# Fitting a nanobody to a helical surface of a prenyltransferase subunit

A protein surface that mixes nonpolar side chains with charged ones makes competing demands on a binder. Covering hydrocarbon is favorable, but covering a charged or polar group strips away water that something must replace. The site considered here, on the protein farnesyltransferase/geranylgeranyltransferase type-1 subunit alpha from Pentapetalae, is such a surface: mostly helical, with leucines set among serines, histidines and acidic residues. The binder is a nanobody (VHH) of 112 residues.

Target sequence: MDDSDGEEVAGQAHRRAEWSDVTPLPQNDGPSPVVPIAYKDDFTETMDLFRAVFHAQERSPRALSLTSHAISLNPGNYTVWQFRRVILEALNVDLLGELDFTQSVSNGNSKNYQLWHHRRWVAEKLGASSTSKELEFTKKILSLDAKHYHAWSHRQWVLQSLGGWEDELNYCDDLL

Starting nanobody: EVQLVESGGGLVQAGGSLRLSCVASGITLDGSGNAWYRQPPGNERDWVATIEGEYIFYADSVKGRFTVSRDNAKNTLYLQMNSLEPEDTATYYCWDPYRHIWGQGTLVTVSS

Here is the predicted structure of the unmutated complex.
Amino acid sequence: MDDSDGEEVAGQAHRRAEWSDVTPLPQNDGPSPVVPIAYKDDFTETMDLFRAVFHAQERSPRALSLTSHAISLNPGNYTVWQFRRVILEALNVDLLGELDFTQSVSNGNSKNYQLWHHRRWVAEKLGASSTSKELEFTKKILSLDAKHYHAWSHRQWVLQSLGGWEDELNYCDDLL
Amino acid sequence: EVQLVESGGGLVQAGGSLRLSCVASGITLDGSGNAWYRQPPGNERDWVATIEGEYIFYADSVKGRFTVSRDNAKNTLYLQMNSLEPEDTATYYCWDPYRHIWGQGTLVTVSS
């Protein structure tokens, strides 16, 4: 009673205070035991909250943070990425922040399709002003893996859609 | 030990300014959902502002008057409060949602 269990219960109270108006939504794939205290791991709790927020279509700053956390735990979940885009549009944020976010996710996940799909969506909305950042981003990834399919595909798309062919000709010559 | 320590509260007249600080120890304040909340006397905690990566969000009641910033070198989150009104009277709390910790709070009293 008077040991570390109290701190764990306090941690539950703090999270409950932020999300007190949200009923977490468990995964609906069969009977699951009800856990009245936070025995759930971080991933399960995050996804239970995400399902509730997604079902309610809450497009808030806390929902954005929740998608960031869910992506850090599993960057392959299409629905989380899709809802993140819905939230970003609803909050009308400066999408330059998404270049930083996706670059952070790429560490250890650079072959994840959802990452590149999202980054392309961001670059398309930012337009030509993002060209130099996208070329630098792909160059960094290609310096680590010159045969990286997604990085080359993204770089080609950037040049075709946003411009920058003069510098790319020099870059391709250096690689050869 | 992991903790958040708020400071900078006090008594201020309406129209005045205060800067609150939240210093972290044992963890890094990295802007992953770090937030300011406030609890007016006798009421529940209200959301004030959130920093998420490169984004900063504010409650409608404080937009244009409050500014959140972070100093990574000092591991400190700031809340600059300008044009204070009596309705801003509250205990202000710093929050880290993923490490599940609150600070102890710092009291701000705005007199008319």

Residues are numbered sequentially along each chain, without an antibody numbering scheme. Every structure, and every gain, loss or tie, is a computational estimate rather than a measurement.

In the starting model, the nanobody's CDR2 loop places E52, E54, Y55 and F57 against target residues that include L64, S65, V93, E98 and D100. Framework Y37 and CDR3 W95 hydrogen-bond to target E18. Each variant is built on and compared with the reference, meaning the best design so far, which is initially the starting nanobody.

## F57->L

The CDR2 substitution F57->L is predicted to weaken binding greatly. In the reference, the phenyl ring rests on a nonpolar patch formed by target P61, L64, L91 and V93, whereas the variant cannot be placed reliably on the target. Leucine is also hydrophobic, but it probably lacks the breadth to cover this patch. F57 stays.

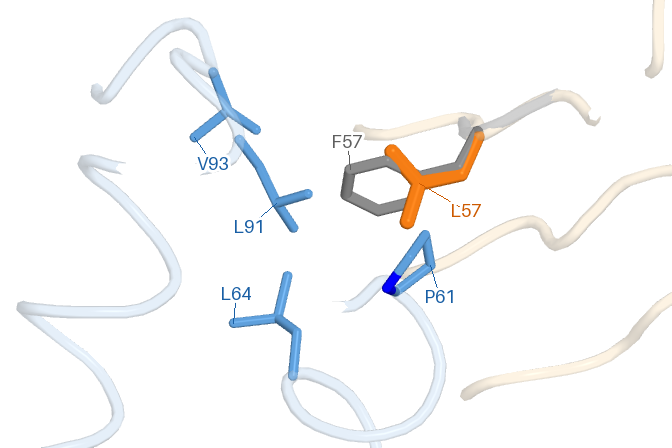
F57->L is overlaid on the earlier design's pose, with the old side chain in gray, the new one in orange and target P61, L64, L91 and V93 in blue. These views use one predicted model apiece and draw its polar contacts as dashes; the text follows the consensus of the predictions, so the two can differ.

## H100->K/I101->S

With H100->K/I101->S in CDR3, the nanobody is more likely to bind, by the model. Binder H100 lies against target G11 and forms a backbone hydrogen bond with target H14, which I101 just grazes. Neither replacement holds a persistent contact, and binder W95 and Y98 lose touch with target R15 and H69, respectively. The contacts do not explain the gain, and neither substitution can be credited alone. Both enter the reference.

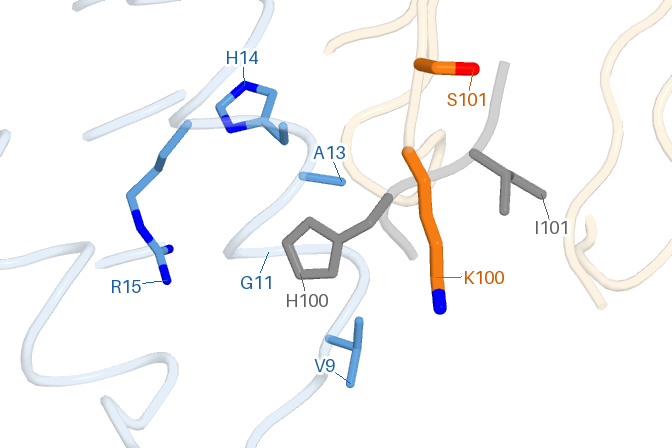
H100->K/I101->S is shown near target G11, H14 and R15.

## G33->W/Y98->N

Combining G33->W in CDR1 with Y98->N in CDR3 makes binding far less likely, by the model. In the reference, G33 only brushes target S65 and Y98 has no lasting partner. The variant yields no dependable binding arrangement. An indole may not fit where glycine sits, although the asparagine could also be responsible. Neither is kept.

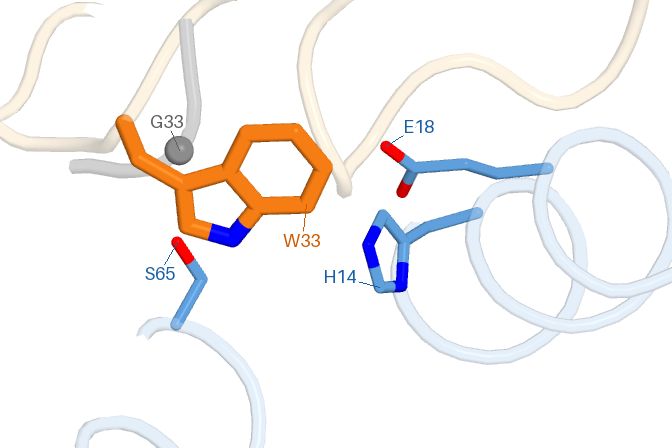
G33->W is overlaid on the earlier design's pose, with target H14, E18 and S65.

## Y98->W

Y98->W in CDR3 is predicted to strengthen binding. Where tyrosine has no stable contact, tryptophan lies against target S65, L66 and H69. The nanobody also shifts, and its K100 forms a salt bridge with target E45. The larger, less polar ring may be easier to bury, though its effect cannot be separated from the repositioning. This variant becomes the reference.

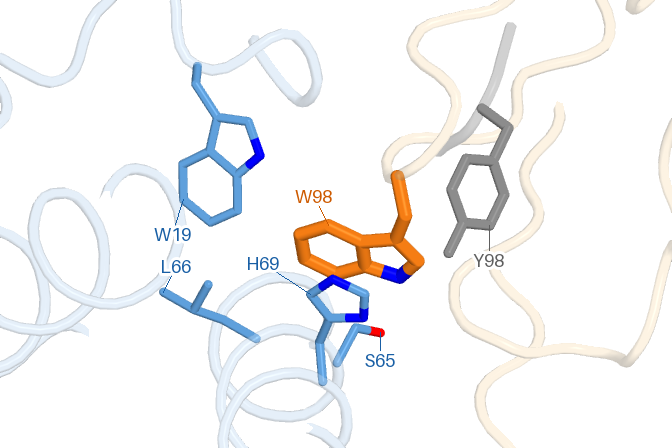
Y98->W is shown with target W19, S65, L66 and H69, the old binder overlaid on the new pose.

## E54->T

The CDR2 substitution E54->T makes the nanobody more likely to bind, by the model. Binder E54 touches target G97 and D100, bringing negative charges close together. Threonine keeps the contact with D100 but is neutral, so relief of repulsion is the likely benefit.

The nanobody moves again: its W98 leaves target S65 and L66 for D42, and its K100 loses the salt bridge to target E45. Those earlier contacts therefore seem dispensable. T54 is carried forward.

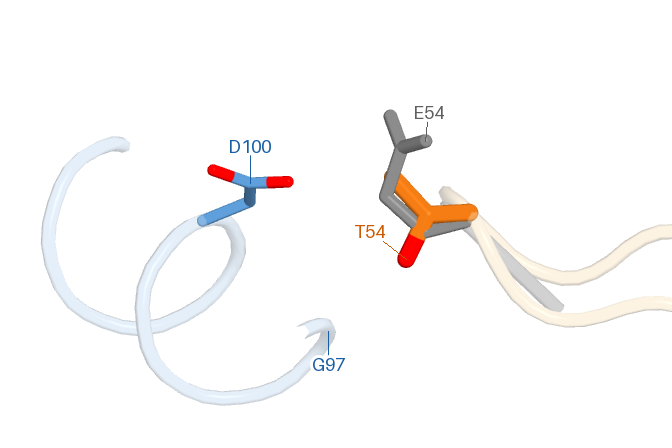
E54->T is shown beside target G97 and D100.

## Y55->V

Predicted binding weakens sharply with Y55->V in CDR2. The tyrosine sits among target L64, L88, V93, G97 and E98, and hydrogen-bonds to both the side chain and the backbone of E98. With valine, the model finds no convincing placement. A short, nonpolar branch presumably neither fills this space nor satisfies its polar groups. The reference keeps Y55.

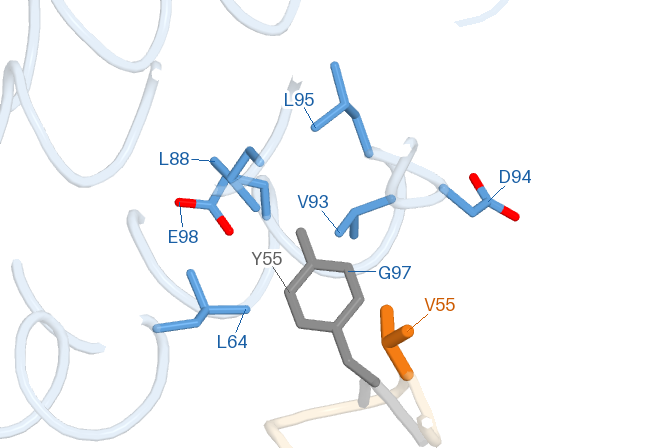
Y55->V is shown among target L64, L88, V93, G97 and E98.

## Y55->W

At the same CDR2 position, Y55->W leaves the nanobody much less likely to bind, by the model. No reliable complex emerges to replace the one in which tyrosine spans the target's leucines and E98. Aromatic character alone appears insufficient: the indole may be too wide, and its NH points differently from a phenolic hydroxyl. The substitution is dropped.

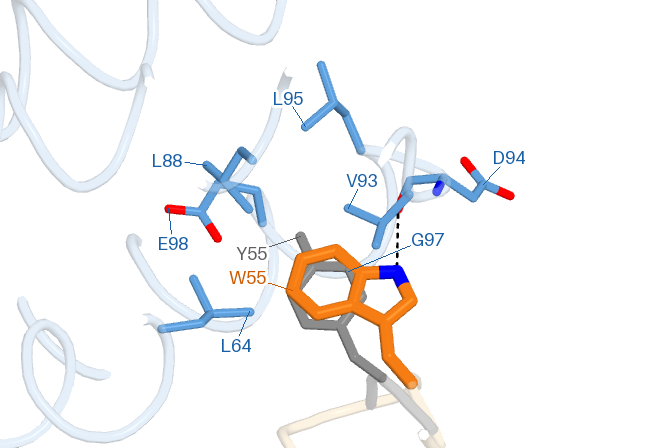
Y55->W is shown with target L64, L88, V93, G97 and E98.

## K100->W

K100->W in CDR3 is predicted to weaken binding. The lysine touches target H14, whereas tryptophan reaches target R15, W19 and L49. In the shifted complex, binder W95 loses its hydrogen bond to target E18, binder W102 leaves target A17, and binder W98 trades target D42 for L66. The new packing apparently fails to repay what is disturbed nearby. K100 remains.

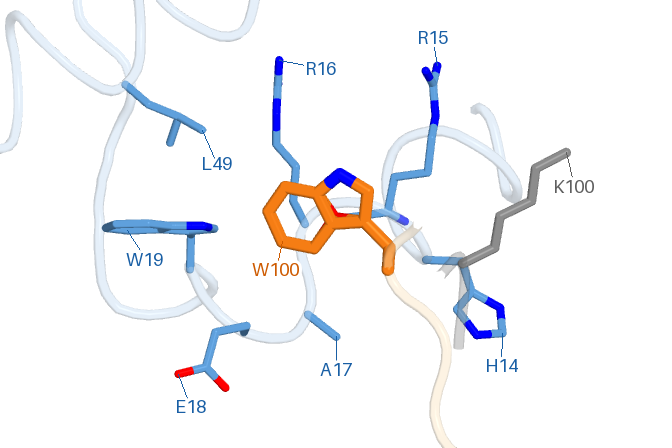
K100->W is shown near target H14, R15, E18, W19 and L49.

## S32->D

A nanobody carrying S32->D in CDR1 is less likely to bind, by the model. Serine skims target S65, and aspartate makes an equally marginal contact with target H69. As the binder shifts, its W98 moves from target D42 to S65 and L66, and its K100 regains the salt bridge with target E45. These changes offer no clear reason for the loss. S32 is retained.

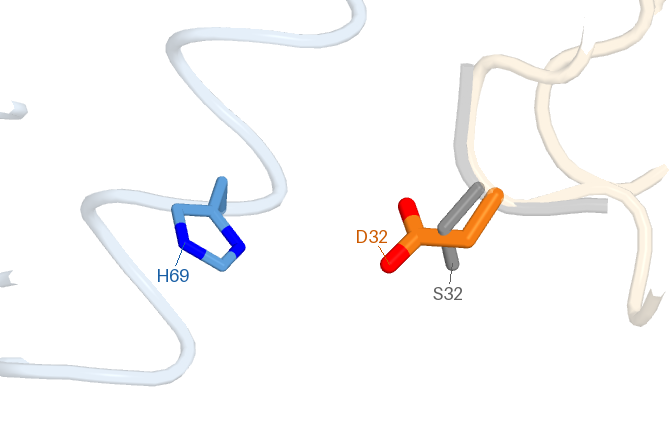
S32->D is shown near target H69.

## Y55->H/W98->F

The pair Y55->H/W98->F, in CDR2 and CDR3, is predicted to weaken binding. Histidine still touches target L64, V93 and G97 and hydrogen-bonds to E98, but it loses tyrosine's contact with L88 and its bond to the E98 backbone. Binder F98 lies against target H14 instead of D42, and both it and binder P97 form backbone hydrogen bonds to H14. The smaller ring at position 55 may imitate tyrosine only partly, but this variant alone cannot apportion the loss. The reference stands.

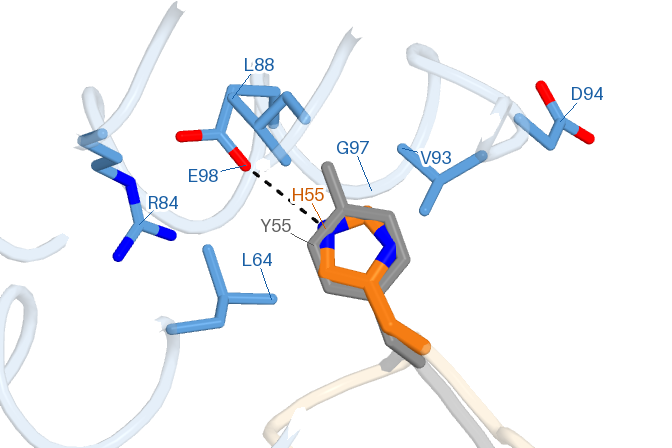
Y55->H is shown among target L64, L88, V93, G97 and E98.

## T54->H

T54->H in CDR2 leaves predicted binding about the same. Like threonine, histidine rests against target D100, and it adds a hydrogen bond to that residue. Such a bond may gain little because it replaces bonds to water. The tie fits the idea that avoiding negative charge matters most here. The reference keeps T54.

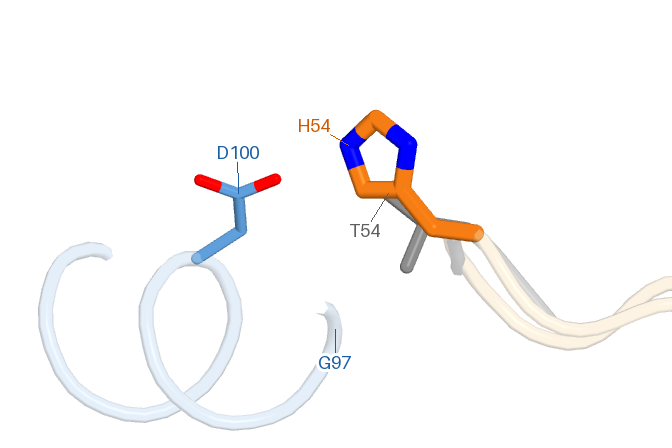
T54->H is shown beside target G97 and D100.

## W98->F

With W98->F alone in CDR3, the nanobody is about as likely to bind, by the model. Tryptophan touches target D42, while phenylalanine has no consistent partner, so that contact seems to be worth little. This result also points to the histidine as the probable cause of the loss in Y55->H/W98->F. W98 stays in the reference.

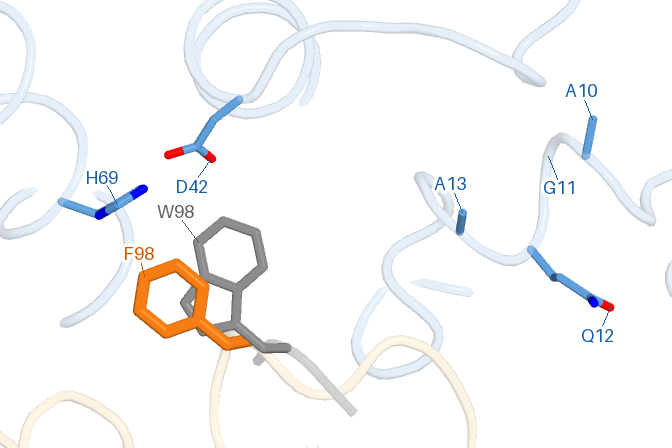
W98->F is shown with target A10, G11, Q12, A13, D42 and H69.

## Y55->G

The CDR2 substitution Y55->G is predicted to weaken binding severely. Glycine removes the ring that meets target L64, L88 and V93, along with the side chain's capacity to hydrogen-bond to target E98, and the variant's position on the target becomes uncertain. Extra loop flexibility may add to the cost. Y55 is retained.

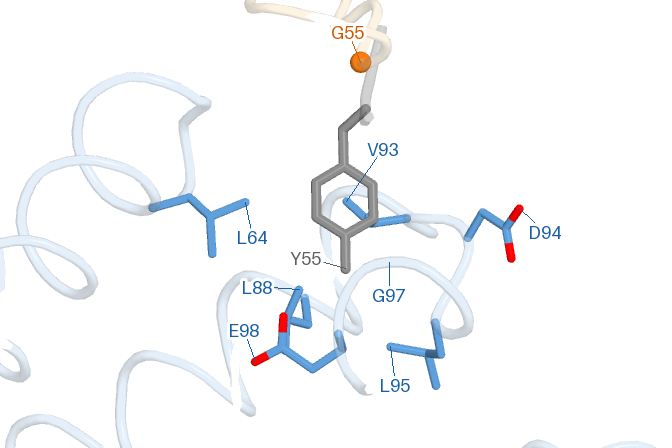
Y55->G is shown among target L64, L88, V93, G97 and E98.

## G33->S/Y55->F

G33->S/Y55->F, spanning CDR1 and CDR2, makes the nanobody far less likely to bind, by the model. Phenylalanine touches the same target residues as tyrosine but forms no hydrogen bonds to target E98. Serine turns glycine's glancing contact with target S65 into a hydrogen bond. The complex shifts, and binder W98 leaves target D42 to bond with S65 and touch L66.

Covering target E98 without a hydrogen-bond donor is a plausible cause of the loss, but a contribution from the serine cannot be excluded. Neither substitution is adopted.

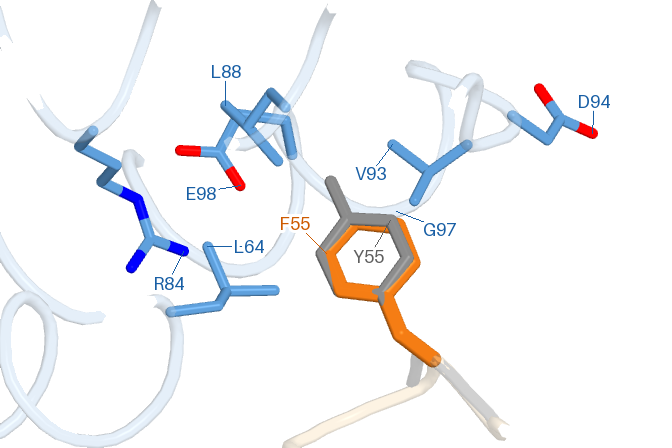
Y55->F is shown with target L64, R84, L88, V93 and E98.

## T54->D/Y55->F

Together, the CDR2 substitutions T54->D/Y55->F are predicted to weaken binding greatly. The variant has no trustworthy modelled interface, so any explanation rests on the reference. Aspartate would restore a negative charge beside target D100, and phenylalanine would give up the hydrogen bonds to target E98. Either or both could matter. The reference is unchanged.

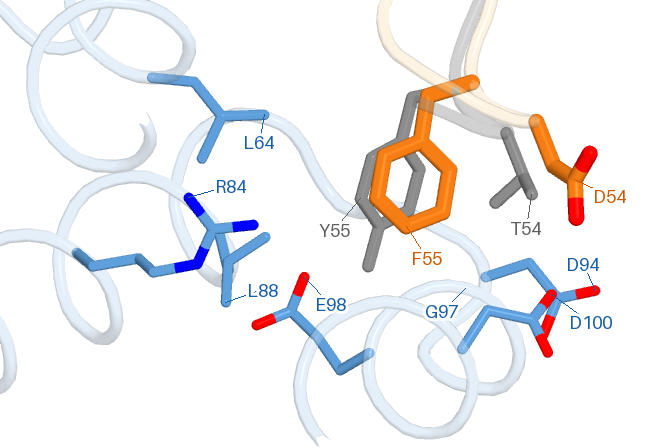
T54->D/Y55->F is overlaid on the earlier design's pose, with target L64, L88, E98 and D100.

## E52->D

By the model, E52->D in CDR2 makes binding much less likely. Glutamate lies against target L64 and S65 and hydrogen-bonds to S65 and S68, whereas aspartate retains only the S65 interactions. The nanobody shifts, its W102 loses target A17, and its W98 moves from target D42 to S65 and L66. Since the charge is unchanged, the reach of the extra methylene group probably makes the difference. E52 stays.

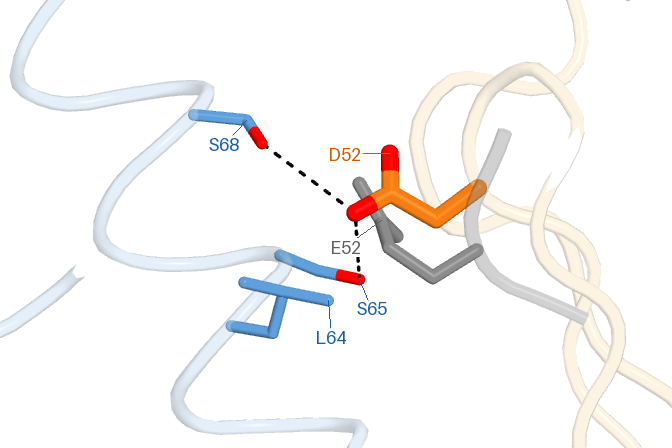
E52->D is shown beside target L64, S65 and S68.

## G33->L

G33->L in CDR1 is predicted to weaken binding. Glycine lies at the edge of contact with target S65, and leucine finds no lasting partner. The nanobody repositions, with its N34 now hydrogen-bonding to S65. A side chain here may disturb the loop's shape or its approach to the helix, though the contacts do not settle this. G33 is kept.

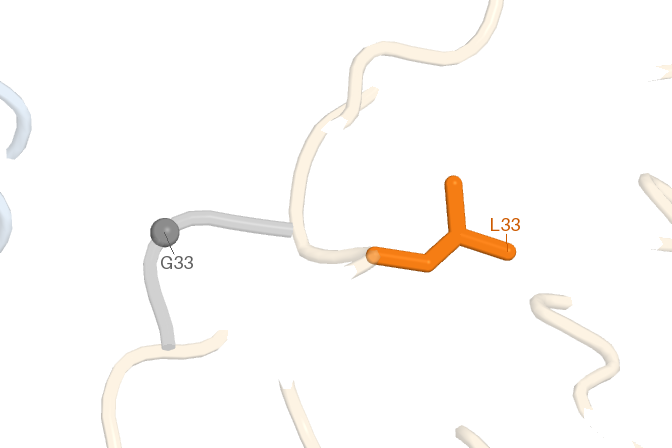
G33->L is shown with the old binder overlaid on the new pose and no target residue near enough to draw.

## W98->L

Predicted binding is essentially unchanged by W98->L in CDR3. Leucine touches target H69 in place of tryptophan's contact with D42. Binder K100 gains a salt bridge to target E45, and binder W102 meets target H14 and hydrogen-bonds to its backbone, while binder Y37 loses its packing against target E18. These changes may roughly cancel, and an aromatic ring appears unnecessary at this position. The reference retains W98.

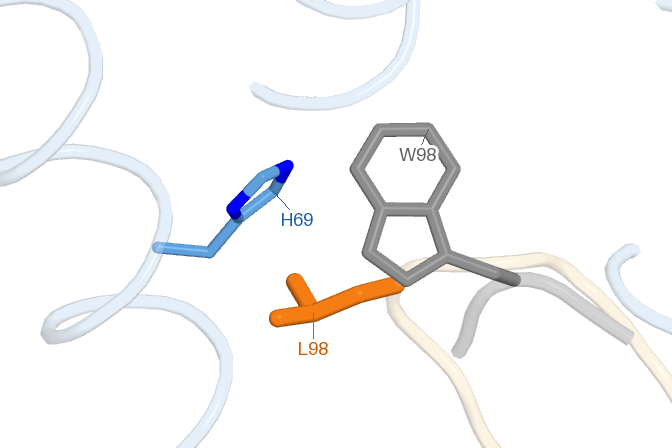
W98->L is shown near target H69, the old binder overlaid on the new pose.

## The resulting design: E54->T/Y98->W/H100->K/I101->S

The best design overall carries E54->T/Y98->W/H100->K/I101->S. By the model, it is far more likely to bind than the starting nanobody, and its interface is predicted with confidence.

Final nanobody: EVQLVESGGGLVQAGGSLRLSCVASGITLDGSGNAWYRQPPGNERDWVATIEGTYIFYADSVKGRFTVSRDNAKNTLYLQMNSLEPEDTATYYCWDPWRKSWGQGTLVTVSS

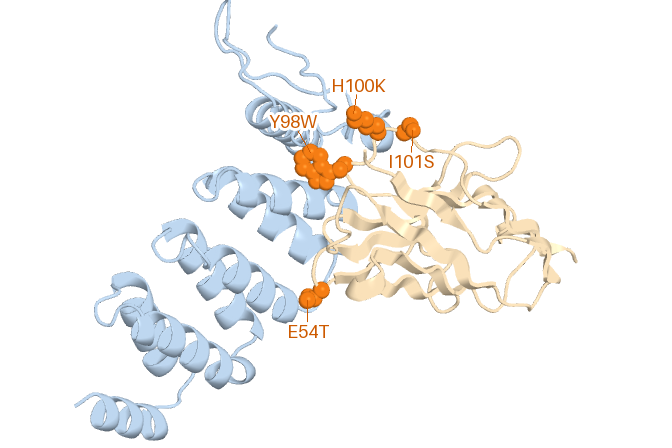
The whole final complex is shown with the target in pale blue, the binder in pale orange and the side chains that differ from the start as orange spheres.

## What this target wants from a binder

The predictions favor an interface anchored by CDR2. At binder position 55 they favor tyrosine, whose ring meets target L64, L88 and V93 and whose hydroxyl can pair with target E98. Every variant that replaces it fares worse, and the least damaged is the one with histidine, which keeps a hydrogen bond. Position 57 favors phenylalanine over leucine on the target's P61, L64, L91 and V93 patch. Position 52 favors glutamate, which is long enough to bridge target S65 and S68. Position 54, beside target D100, favors a residue without negative charge, such as threonine or histidine.

Binder Y37 and W95 hydrogen-bond to target E18, and binder W47 and T50 cover target P61, although no variant tests these positions. Binder position 98 is more permissive: tryptophan improves on tyrosine, and phenylalanine or leucine serves about as well as tryptophan, suggesting a nonpolar side chain with no fixed partner. Lysine and serine at binder positions 100 and 101 are favored as a pair, for reasons the contacts leave open.

The predictions argue against shortening the CDR2 anchors, placing an acid at binder position 54 or 32, and adding bulk at position 33 or a tryptophan at position 100. Extra contacts do not reliably improve predicted binding here. The favored course is to preserve the fit of binder E52, Y55 and F57 while removing the like charge next to them.